# Mutating an antibody Fv against a bacterial DUF433 domain-containing protein

Target, a DUF433 domain-containing protein: MKYVHPRYPRITIDPDVCTGKPCIRGIRFPVTSLLAYLSSGMTYEALLTEFPFLEREDILEALSFSSEMLHENFFRFKKQLNNEVFA

Starting Fv, with heavy (H:) and light (L:) chains each numbered sequentially: VH: QVQLVQSGAEVKKPGSSVKVSCKASGGDFRLSYLSWVRQAPGQGLEWMGGIELFFGDANYAQKFQGRVTITADESTSTAYMELSSLRSEDTAVYYCARRNFTENPAKRKIIWGQGTMVTVSS VL: DIQMTQSPSTLSASVGDRVTITCRASQSVYSTVAWYQQKPGKAPKLLIYKASSLASGVPSRFSGSGSGTEFTLTISSLQPDDFATYYCQQGDPNYSTFGGGTKVEIK

This is the structural model for those sequences.
């Protein structure tokens, strides 16, 4: 079953593609790989050249998706910590 | 200079396994993609699978799914390909190939290992 | 898996001939096609990447073209060093397939 988040239509989650990792437009290219390459100093221009299937909008949307996922994980972690303290 | 050096030739019996190593020198090991490609005598090139070295995530050709395992050890800059349940049809030269993510025009875009002959015979 | 159908499988040519080799993908690919030259006993050598970009150190008589499902390698004037087997490859970074190869032989 393929899932597309309503706010991030370029980000797909499909169990048959990269074992269900969030990927760019159903392509076997995970969002996490994109972030890793950026963190290693690759520019947007270098990424678009290296991966011709990428569009600039994919990079921007992947960053936005990742920001939201990190924000959500912070609240989930904080909730878990509070439960352990009061349980 | 970037190089890929593979382990030596192997002779194996049907039903056994082989594990071929591919040691990278030079460059950033993690910022690359490494593939395993084989070539049977007199035949063409056949992609078996590859590994995204940043996270160690492997992908396999459908034909080899379930028989091939591709791994990497960052501490030794070495990738491995293990092929199980060997048959005579698996007799081939096995290559590793590394795709470098570089904008430098003086650097080779794809570097190949020297190849490893694996012979499967009874 | 995306299939790459390469033609012809064998090609006889003379020095100076224009040589064209074709690969067809079973579905559209995003210009992720590479071309390799291989001589007996040696690892393949990259000639063309991203369908039309010439790899470092490759003579300008080699060129690549195509998009979508059909891709071509052209040698504008065949040289003695060009008698070899040629392969196309699609895919990047997480999945790849090769064409069946084209052996270019002296006529």
């Amino acid at each position: 079953m393929k899932y597309v988040h309503p706010r991030y239509p370029r980000i797909t989650i499909d169990p048959d593609v990269c074992t269900g990792k969030p990927c760019i437009r159903g392509i076997r290219f995970p969002v996490t790989s994109l972030l890793a390459y950026l963190s290693s100093g690759m520019t947007y221009e270098a990424l678009l050249t290296e991966f011709p299937f990428l569009e600039r909008e994919d990079i921007l949307e992947a960053l936005s998706f990742s920001s939201e996922m990190l924000h959500e994980n912070f609240f989930r972690f904080k909730k878990q910590l509070n439960n352990e303290v009061f349980a | 200079q970037v190089q890929l050096v593979q382990s030596g030739a192997e002779v194996k019996k049907p039903g056994s396994s082989v594990k071929v190593s591919c040691k990278a020198s030079g460059g950033d090991f993690r910022l690359s993609y490494l593939s395993w490609v084989r070539q049977a005598p007199g035949q063409g090139l056949e992609w078996m699978g590859g590994i995204e070295l940043f996270f160690g995530d492997a992908n396999y050709a459908q034909k080899f799914q379930g028989r091939v395992t591709i791994t990497a050890d960052e501490s030794t800059s070495t990738a491995y390909m293990e092929l199980s349940s060997l048959r005579s049809e698996d007799t081939a030269v096995y290559y590793c190939a590394r795709r470098n993510f570089t904008e430098n025009p003086a650097k080779r875009k794809i570097i190949w290992g020297q190849g490893t002959m694996v012979t499967v015979s009874s | 898996d995306i299939q790459m159908t390469q033609s012809p499988s064998t090609l006889s040519a003379s020095v100076g001939d224009r040589v064209t080799i074709t690969c067809r993908a079973s579905q559209s690919v995003y210009s992720t096609v590479a071309w390799y030259q291989q001589k007996p006993g040696k690892a393949p050598k990259l000639l063309i990447y991203k369908a039309s970009s010439l790899a470092s150190g490759v003579p300008s008589r080699f060129s690549g073209s195509g998009s979508g499902t059909e891709f071509t390698l052209t040698i504008s004037s065949l040289q003695p060093d060009d008698f070899a087997t040629y392969y196309c490859q699609q895919g990047d970074p997480n999945y790849s397939t090769f064409g069946g190869g084209t052996k270019v032989e002296i006529k």

All structures and outcomes here come from computational prediction and scoring of the interface, and none has been confirmed by experiment.

## 1. L:S31->G

L:S31 in CDR-L1 only grazes target P52. How does glycine compare with the starting design, our first reference?

The variant scores below it and has no reliable pose. Since the serine contributes little contact, the cost may come from added loop flexibility.

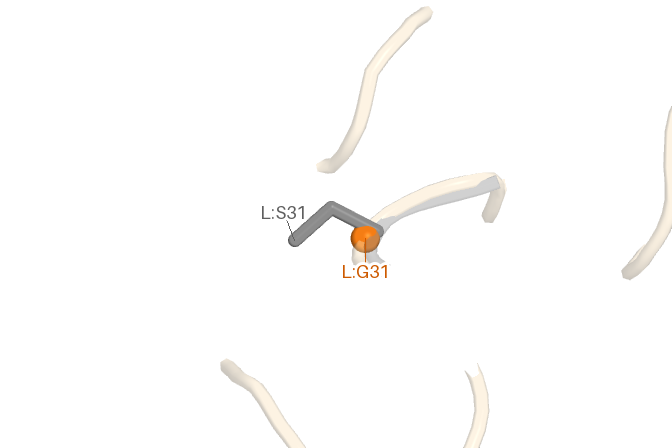
L:S31->G is laid onto the reference pose, old side chain gray and new orange, with no target residue (blue in other close-ups) near enough to draw. Each close-up shows one of several predicted models, with close polar atoms joined by dashes; the text counts only contacts that most of the models share.

## 2. L:N94->T

In CDR-L3, L:N94 hydrogen-bonds to the backbone of target R28. What does threonine do here?

Predicted binding is weaker, and the pose is uncertain. Threonine's hydroxyl may not reach as far as the asparagine amide.

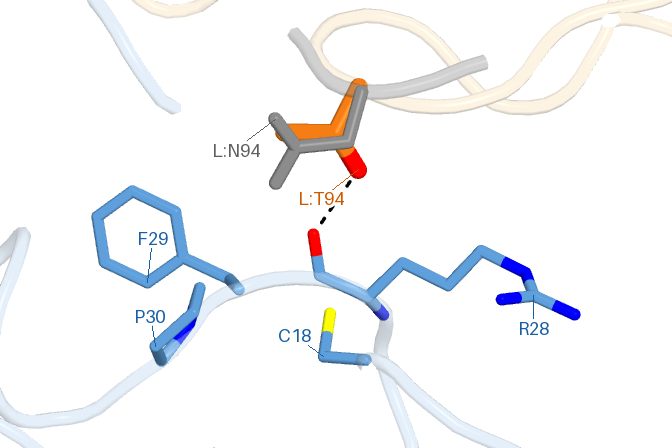
L:N94->T is shown with target C18, R28, F29 and P30.

## 3. L:Y95->F

Neighboring L:Y95 brushes target R28. What follows from removing its hydroxyl?

The variant is inferior by the score and cannot be placed with confidence. A polar group may be useful here, though the faint original contact does not explain the loss.

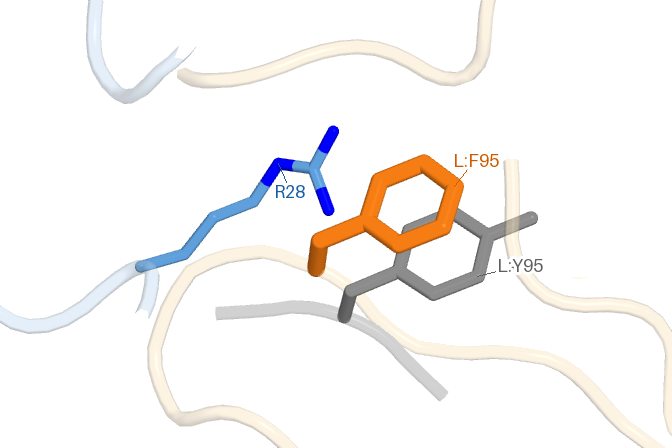
L:Y95->F appears beside target R28.

## 4. H:F54->W and L:Y95->H

H:F54 in CDR-H2 rests on target A36, while L:Y95 lightly touches target R28. How do tryptophan and histidine fare together?

The score is about level, so neither is kept. H:W54 covers target A36 and S40, and both L:H95 and L:D92 lie against target R28. Extra contact brings no clear gain, although the two mutations could offset each other.

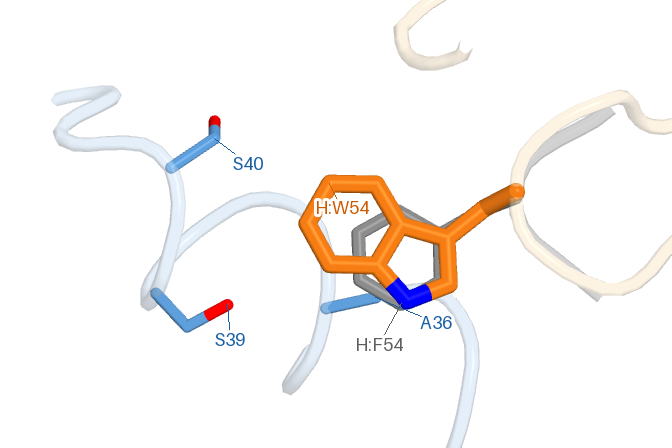
H:F54->W is shown with target A36, S39 and S40.

## 5. H:R99->Y

H:R99 in CDR-H3 forms a salt bridge with target E50 and hydrogen-bonds to its backbone. What happens with tyrosine?

It scores below the reference, with no dependable pose. A neutral ring cannot form the salt bridge, which probably accounts for the drop.

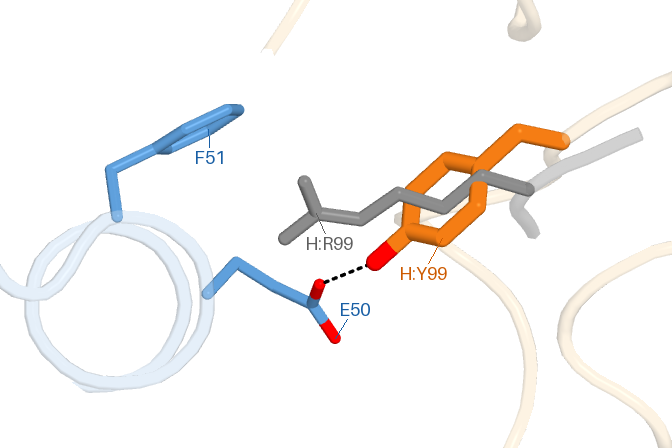
H:R99->Y appears with target E50 and F51.

## 6. H:L31->V

H:L31 in CDR-H1 sits against target S40. What is the effect of a smaller hydrophobic side chain?

Valine makes predicted binding weaker. Its contacts are uncertain, but a shorter side chain that branches nearer the backbone may fall short of the surface that leucine reaches.

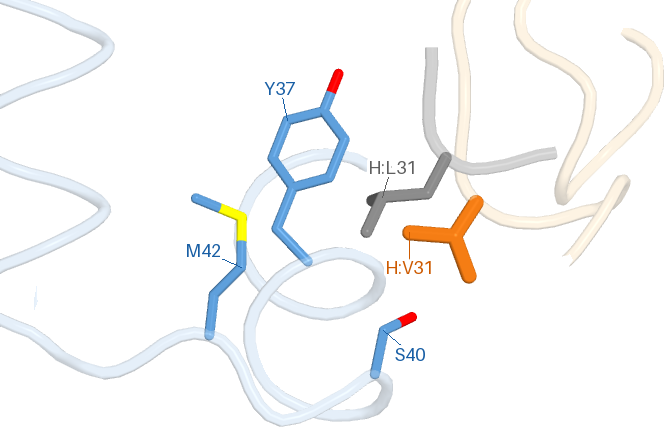
H:L31->V is shown with target Y37, S40 and M42.

## 7. H:L31->R

What if the same leucine, against target S40, becomes a long, charged arginine?

This variant is also inferior by the score and lacks a trustworthy pose. The nearby target Y37 and M42 plausibly suit a nonpolar partner better than a charge.

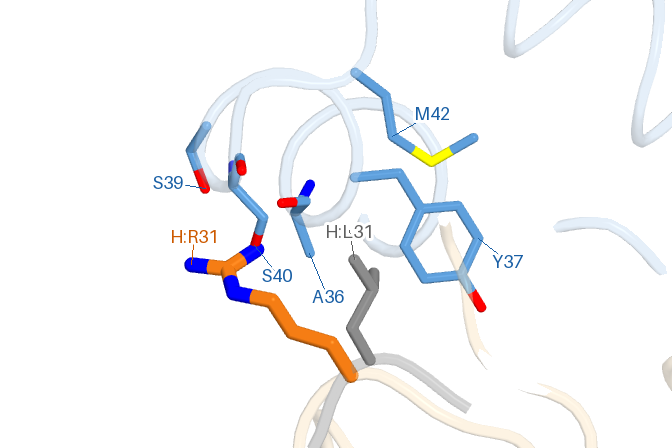
H:L31->R is laid onto the reference pose beside target A36, Y37, S39, S40 and M42.

## 8. H:R99->N

H:R99 holds both the side chain and the backbone of target E50. How does asparagine, another hydrogen-bond donor, compare?

Predicted binding is weaker, and the placement is unresolved. Both tyrosine and asparagine can donate hydrogen bonds, so their losses suggest that arginine's charge and reach matter.

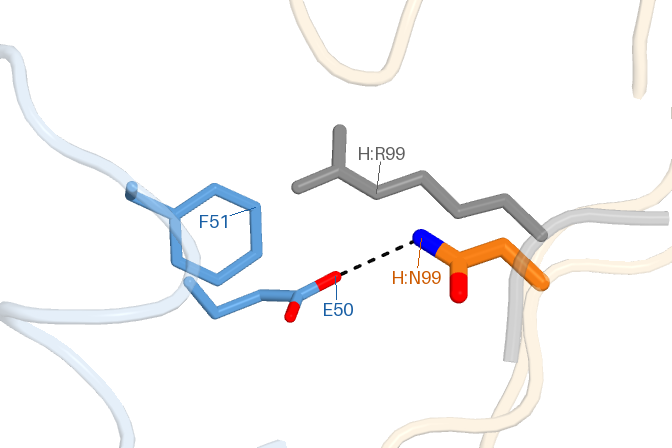
H:R99->N appears with target E50 and F51.

## 9. L:D92->E

L:D92 in CDR-L3 has no consistent target contact. Does lengthening this acid change anything?

The score hardly moves, and the reference stays. Keeping the charge may make the swap tolerable, but the pose is too uncertain to tell.

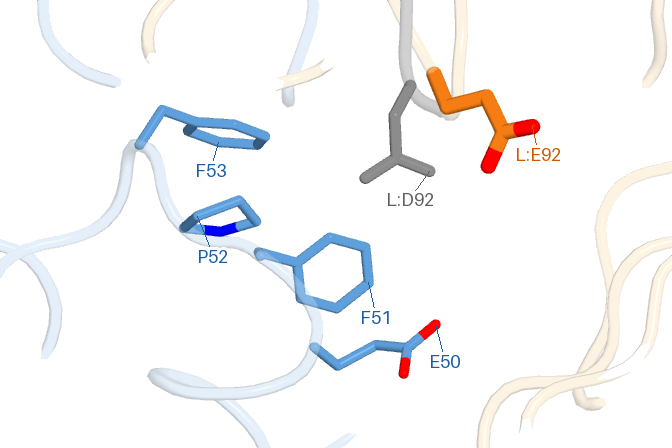
L:D92->E is shown with target E50, F51, P52 and F53.

## 10. H:N104->V

H:N104 in CDR-H3 also lacks a stable contact. What comes of replacing it with valine?

The variant scores above the reference and takes its place. H:V104 only skims target T43 and A46, but H:E103 now lies against target G41 and makes a backbone-to-backbone hydrogen bond with target T43. H:L31 also gains target M42. Valine favors extended backbones, so it may act by shaping the loop for its neighbor.

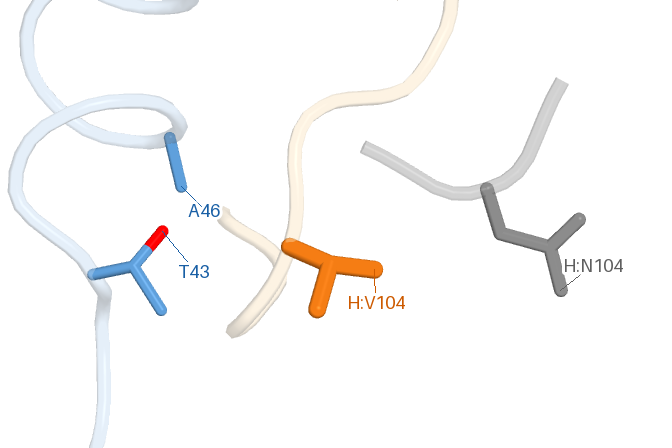
H:N104->V appears with target T43 and A46, with the old binder laid onto the new pose.

## 11. H:G56->L

H:G56 in CDR-H2 makes no steady contact with the target. What does adding a leucine side chain do?

Predicted binding is far weaker, and no reliable pose emerges. Glycine may permit a turn or a tight fit that positions the contacting residues on either side, H:F55 and H:D57.

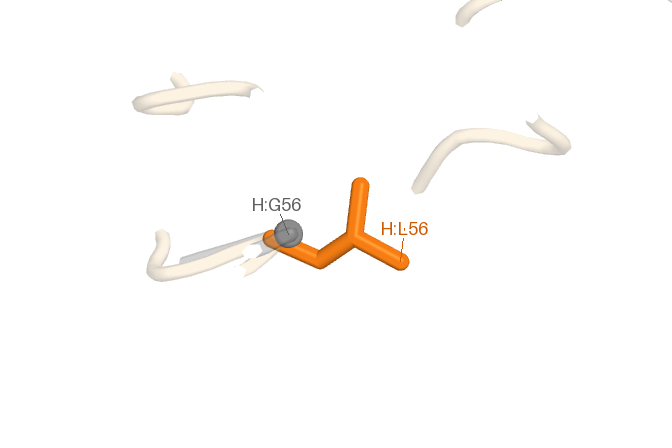
H:G56->L is shown with no target residue close enough to draw.

## 12. H:E103->L

H:E103 touches target G41 and hydrogen-bonds through its backbone to target T43. How does leucine perform here?

It is superior by the score and joins the reference. H:L103 keeps those interactions and adds packing against target M42. The backbone bonds do not require glutamate, and a nonpolar side chain probably suits the methionine better.

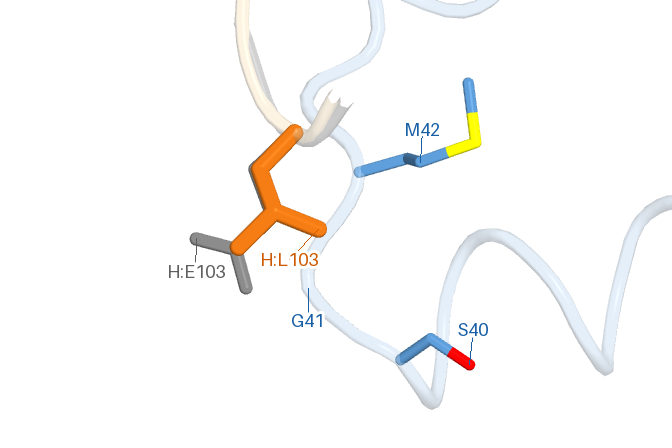
H:E103->L appears with target S40, G41 and M42.

## 13. H:L31->F

H:L31 now nestles against target Y37, S40 and M42. What does an aromatic ring do at this spot?

The variant scores below the reference. H:F31 touches the same residues, while L:T32 gains target P52 and L:K50 gains packing with target T49. However, H:L103 loses target M42, suggesting that the ring crowds a shared patch. Of the side chains tried here, leucine seems to fit best.

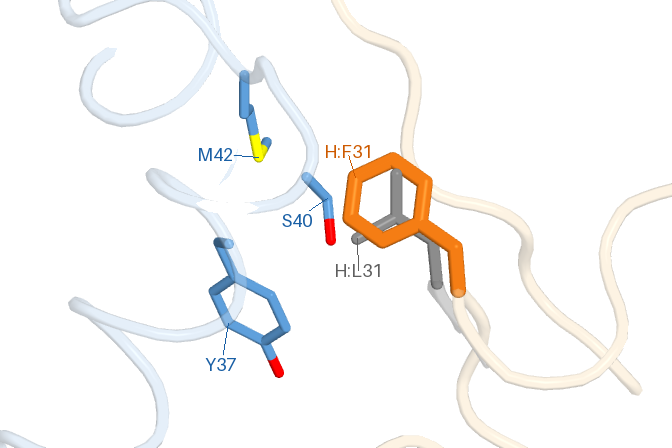
H:L31->F is shown with target Y37, S40 and M42.

## 14. L:P93->I and L:Y95->R

In CDR-L3, L:P93 meets target F29, F51 and F53, and L:Y95 now leans on target R28. What results from isoleucine and arginine together?

Predicted binding is essentially unchanged, and neither is kept. L:I93 trades target F53 for Y37, L:D92 picks up target F51 and F53, and L:N94 packs against target R28. L:R95 puts a positive charge near that same arginine, so repulsion may cancel a packing gain, though the effects are not separated.

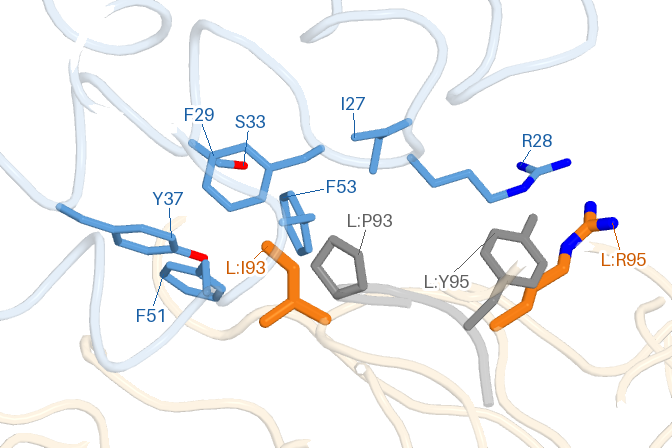
L:P93->I and L:Y95->R appear with target I27, R28, F29, S33, Y37, F51 and F53.

## 15. H:L103->F and L:D92->S

H:L103 contacts target G41 and M42 and bonds through its backbone to target T43, while L:D92 has no steady partner. How do phenylalanine and serine fare?

The pair scores far below the reference, leaving the pose undetermined. The ring may be too bulky to preserve the backbone pairing, or the aspartate may support CDR-L3. Neither mutation can be blamed alone.

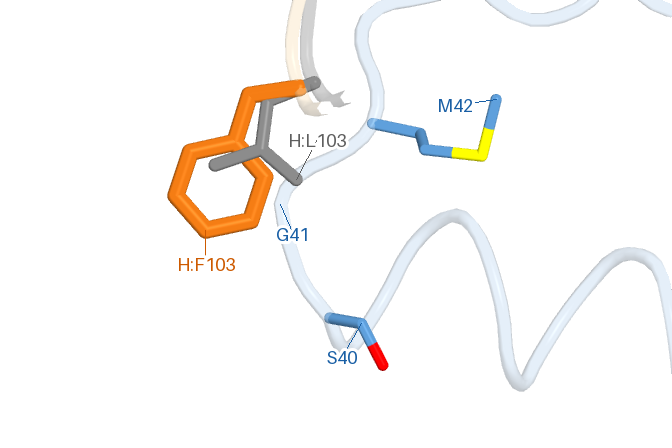
H:L103->F is shown with target S40, G41 and M42.

## 16. L:P93->F

L:P93 lies against target F29, F51 and F53. What happens when it becomes phenylalanine?

Predicted binding is stronger, making this the new reference. L:F93 keeps target F29 and F51, gives up F53, and reaches P30, S33 and Y37. L:N94 loses its hydrogen bond to the backbone of target R28. The ring probably fills this aromatic patch more fully than proline or isoleucine, enough to outweigh that loss.

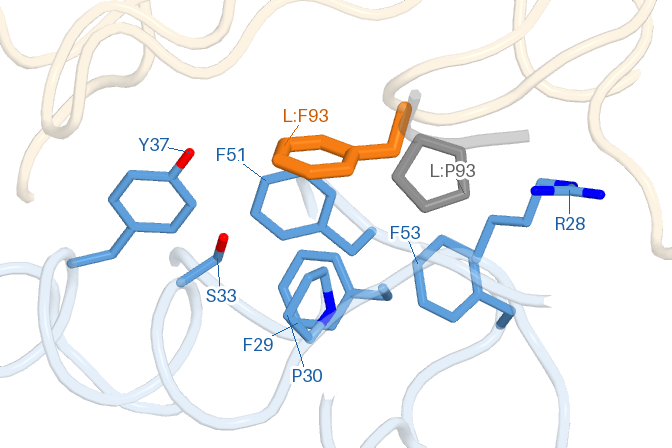
L:P93->F appears with target R28, F29, P30, S33, Y37, F51 and F53.

## 17. H:F55->L and H:T102->S

H:F55 in CDR-H2 covers target T32 and A36, and H:T102 in CDR-H3 just reaches target M42 and A46. What is the effect of shrinking both?

The variant is superior by the score, and both mutations are kept. Each new residue retains its predecessor's contacts, while H:L31 loses target S40. These contacts do not explain the gain, and neither mutation can be credited alone.

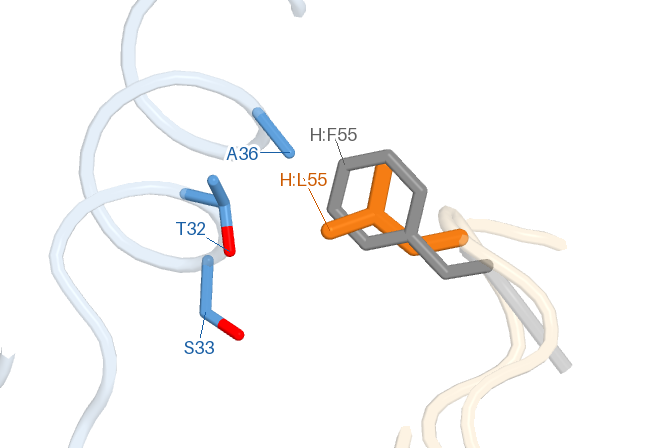
H:F55->L is shown with target T32, S33 and A36.

## What this target wants from a binder

The best design overall carries H:F55->L, H:T102->S, H:E103->L, H:N104->V and L:P93->F. It scores far above the start and has a confidently predicted interface.

Final sequence: VH: QVQLVQSGAEVKKPGSSVKVSCKASGGDFRLSYLSWVRQAPGQGLEWMGGIELFLGDANYAQKFQGRVTITADESTSTAYMELSSLRSEDTAVYYCARRNFSLVPAKRKIIWGQGTMVTVSS VL: DIQMTQSPSTLSASVGDRVTITCRASQSVYSTVAWYQQKPGKAPKLLIYKASSLASGVPSRFSGSGSGTEFTLTISSLQPDDFATYYCQQGDFNYSTFGGGTKVEIK

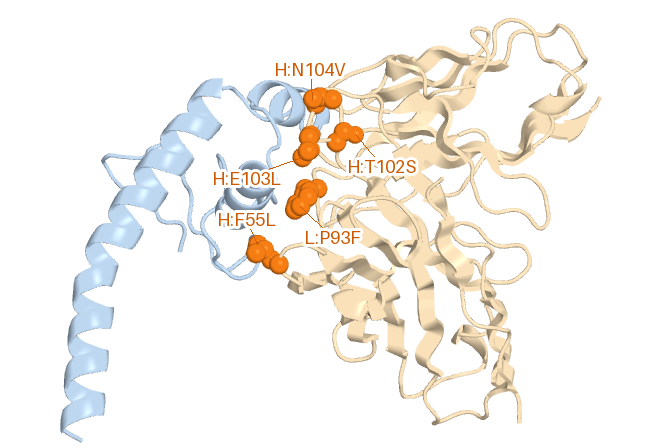
The final complex shows the target in pale blue and the binder in pale orange, with side chains that differ from the start as orange spheres.

The predictions favor hydrophobic cover over target F29, Y37, M42 and F51, supplied by aromatic rings at L:F93 and H:F101 and leucines at H:L31 and H:L103. Alongside, H:F54 and H:L55 cover target A36, and L:Y30 meets target F53. H:V104 seems to help the H:L103 backbone pair with target T43.

Among the polar contacts, the predictions favor keeping the positive H:R99 against target E50. H:D57 pairs with target K21, H:E52 bonds to target Y37, and L:K50 bonds to the backbone of target T49, although no variant tests these.

They disfavor a neutral replacement for H:R99, a smaller, aromatic or charged one for H:L31, and especially H:G56->L or the combination of H:L103->F with L:D92->S. Even the modest changes L:S31->G, L:N94->T and L:Y95->F weaken predicted binding, so residues with little direct contact deserve care too.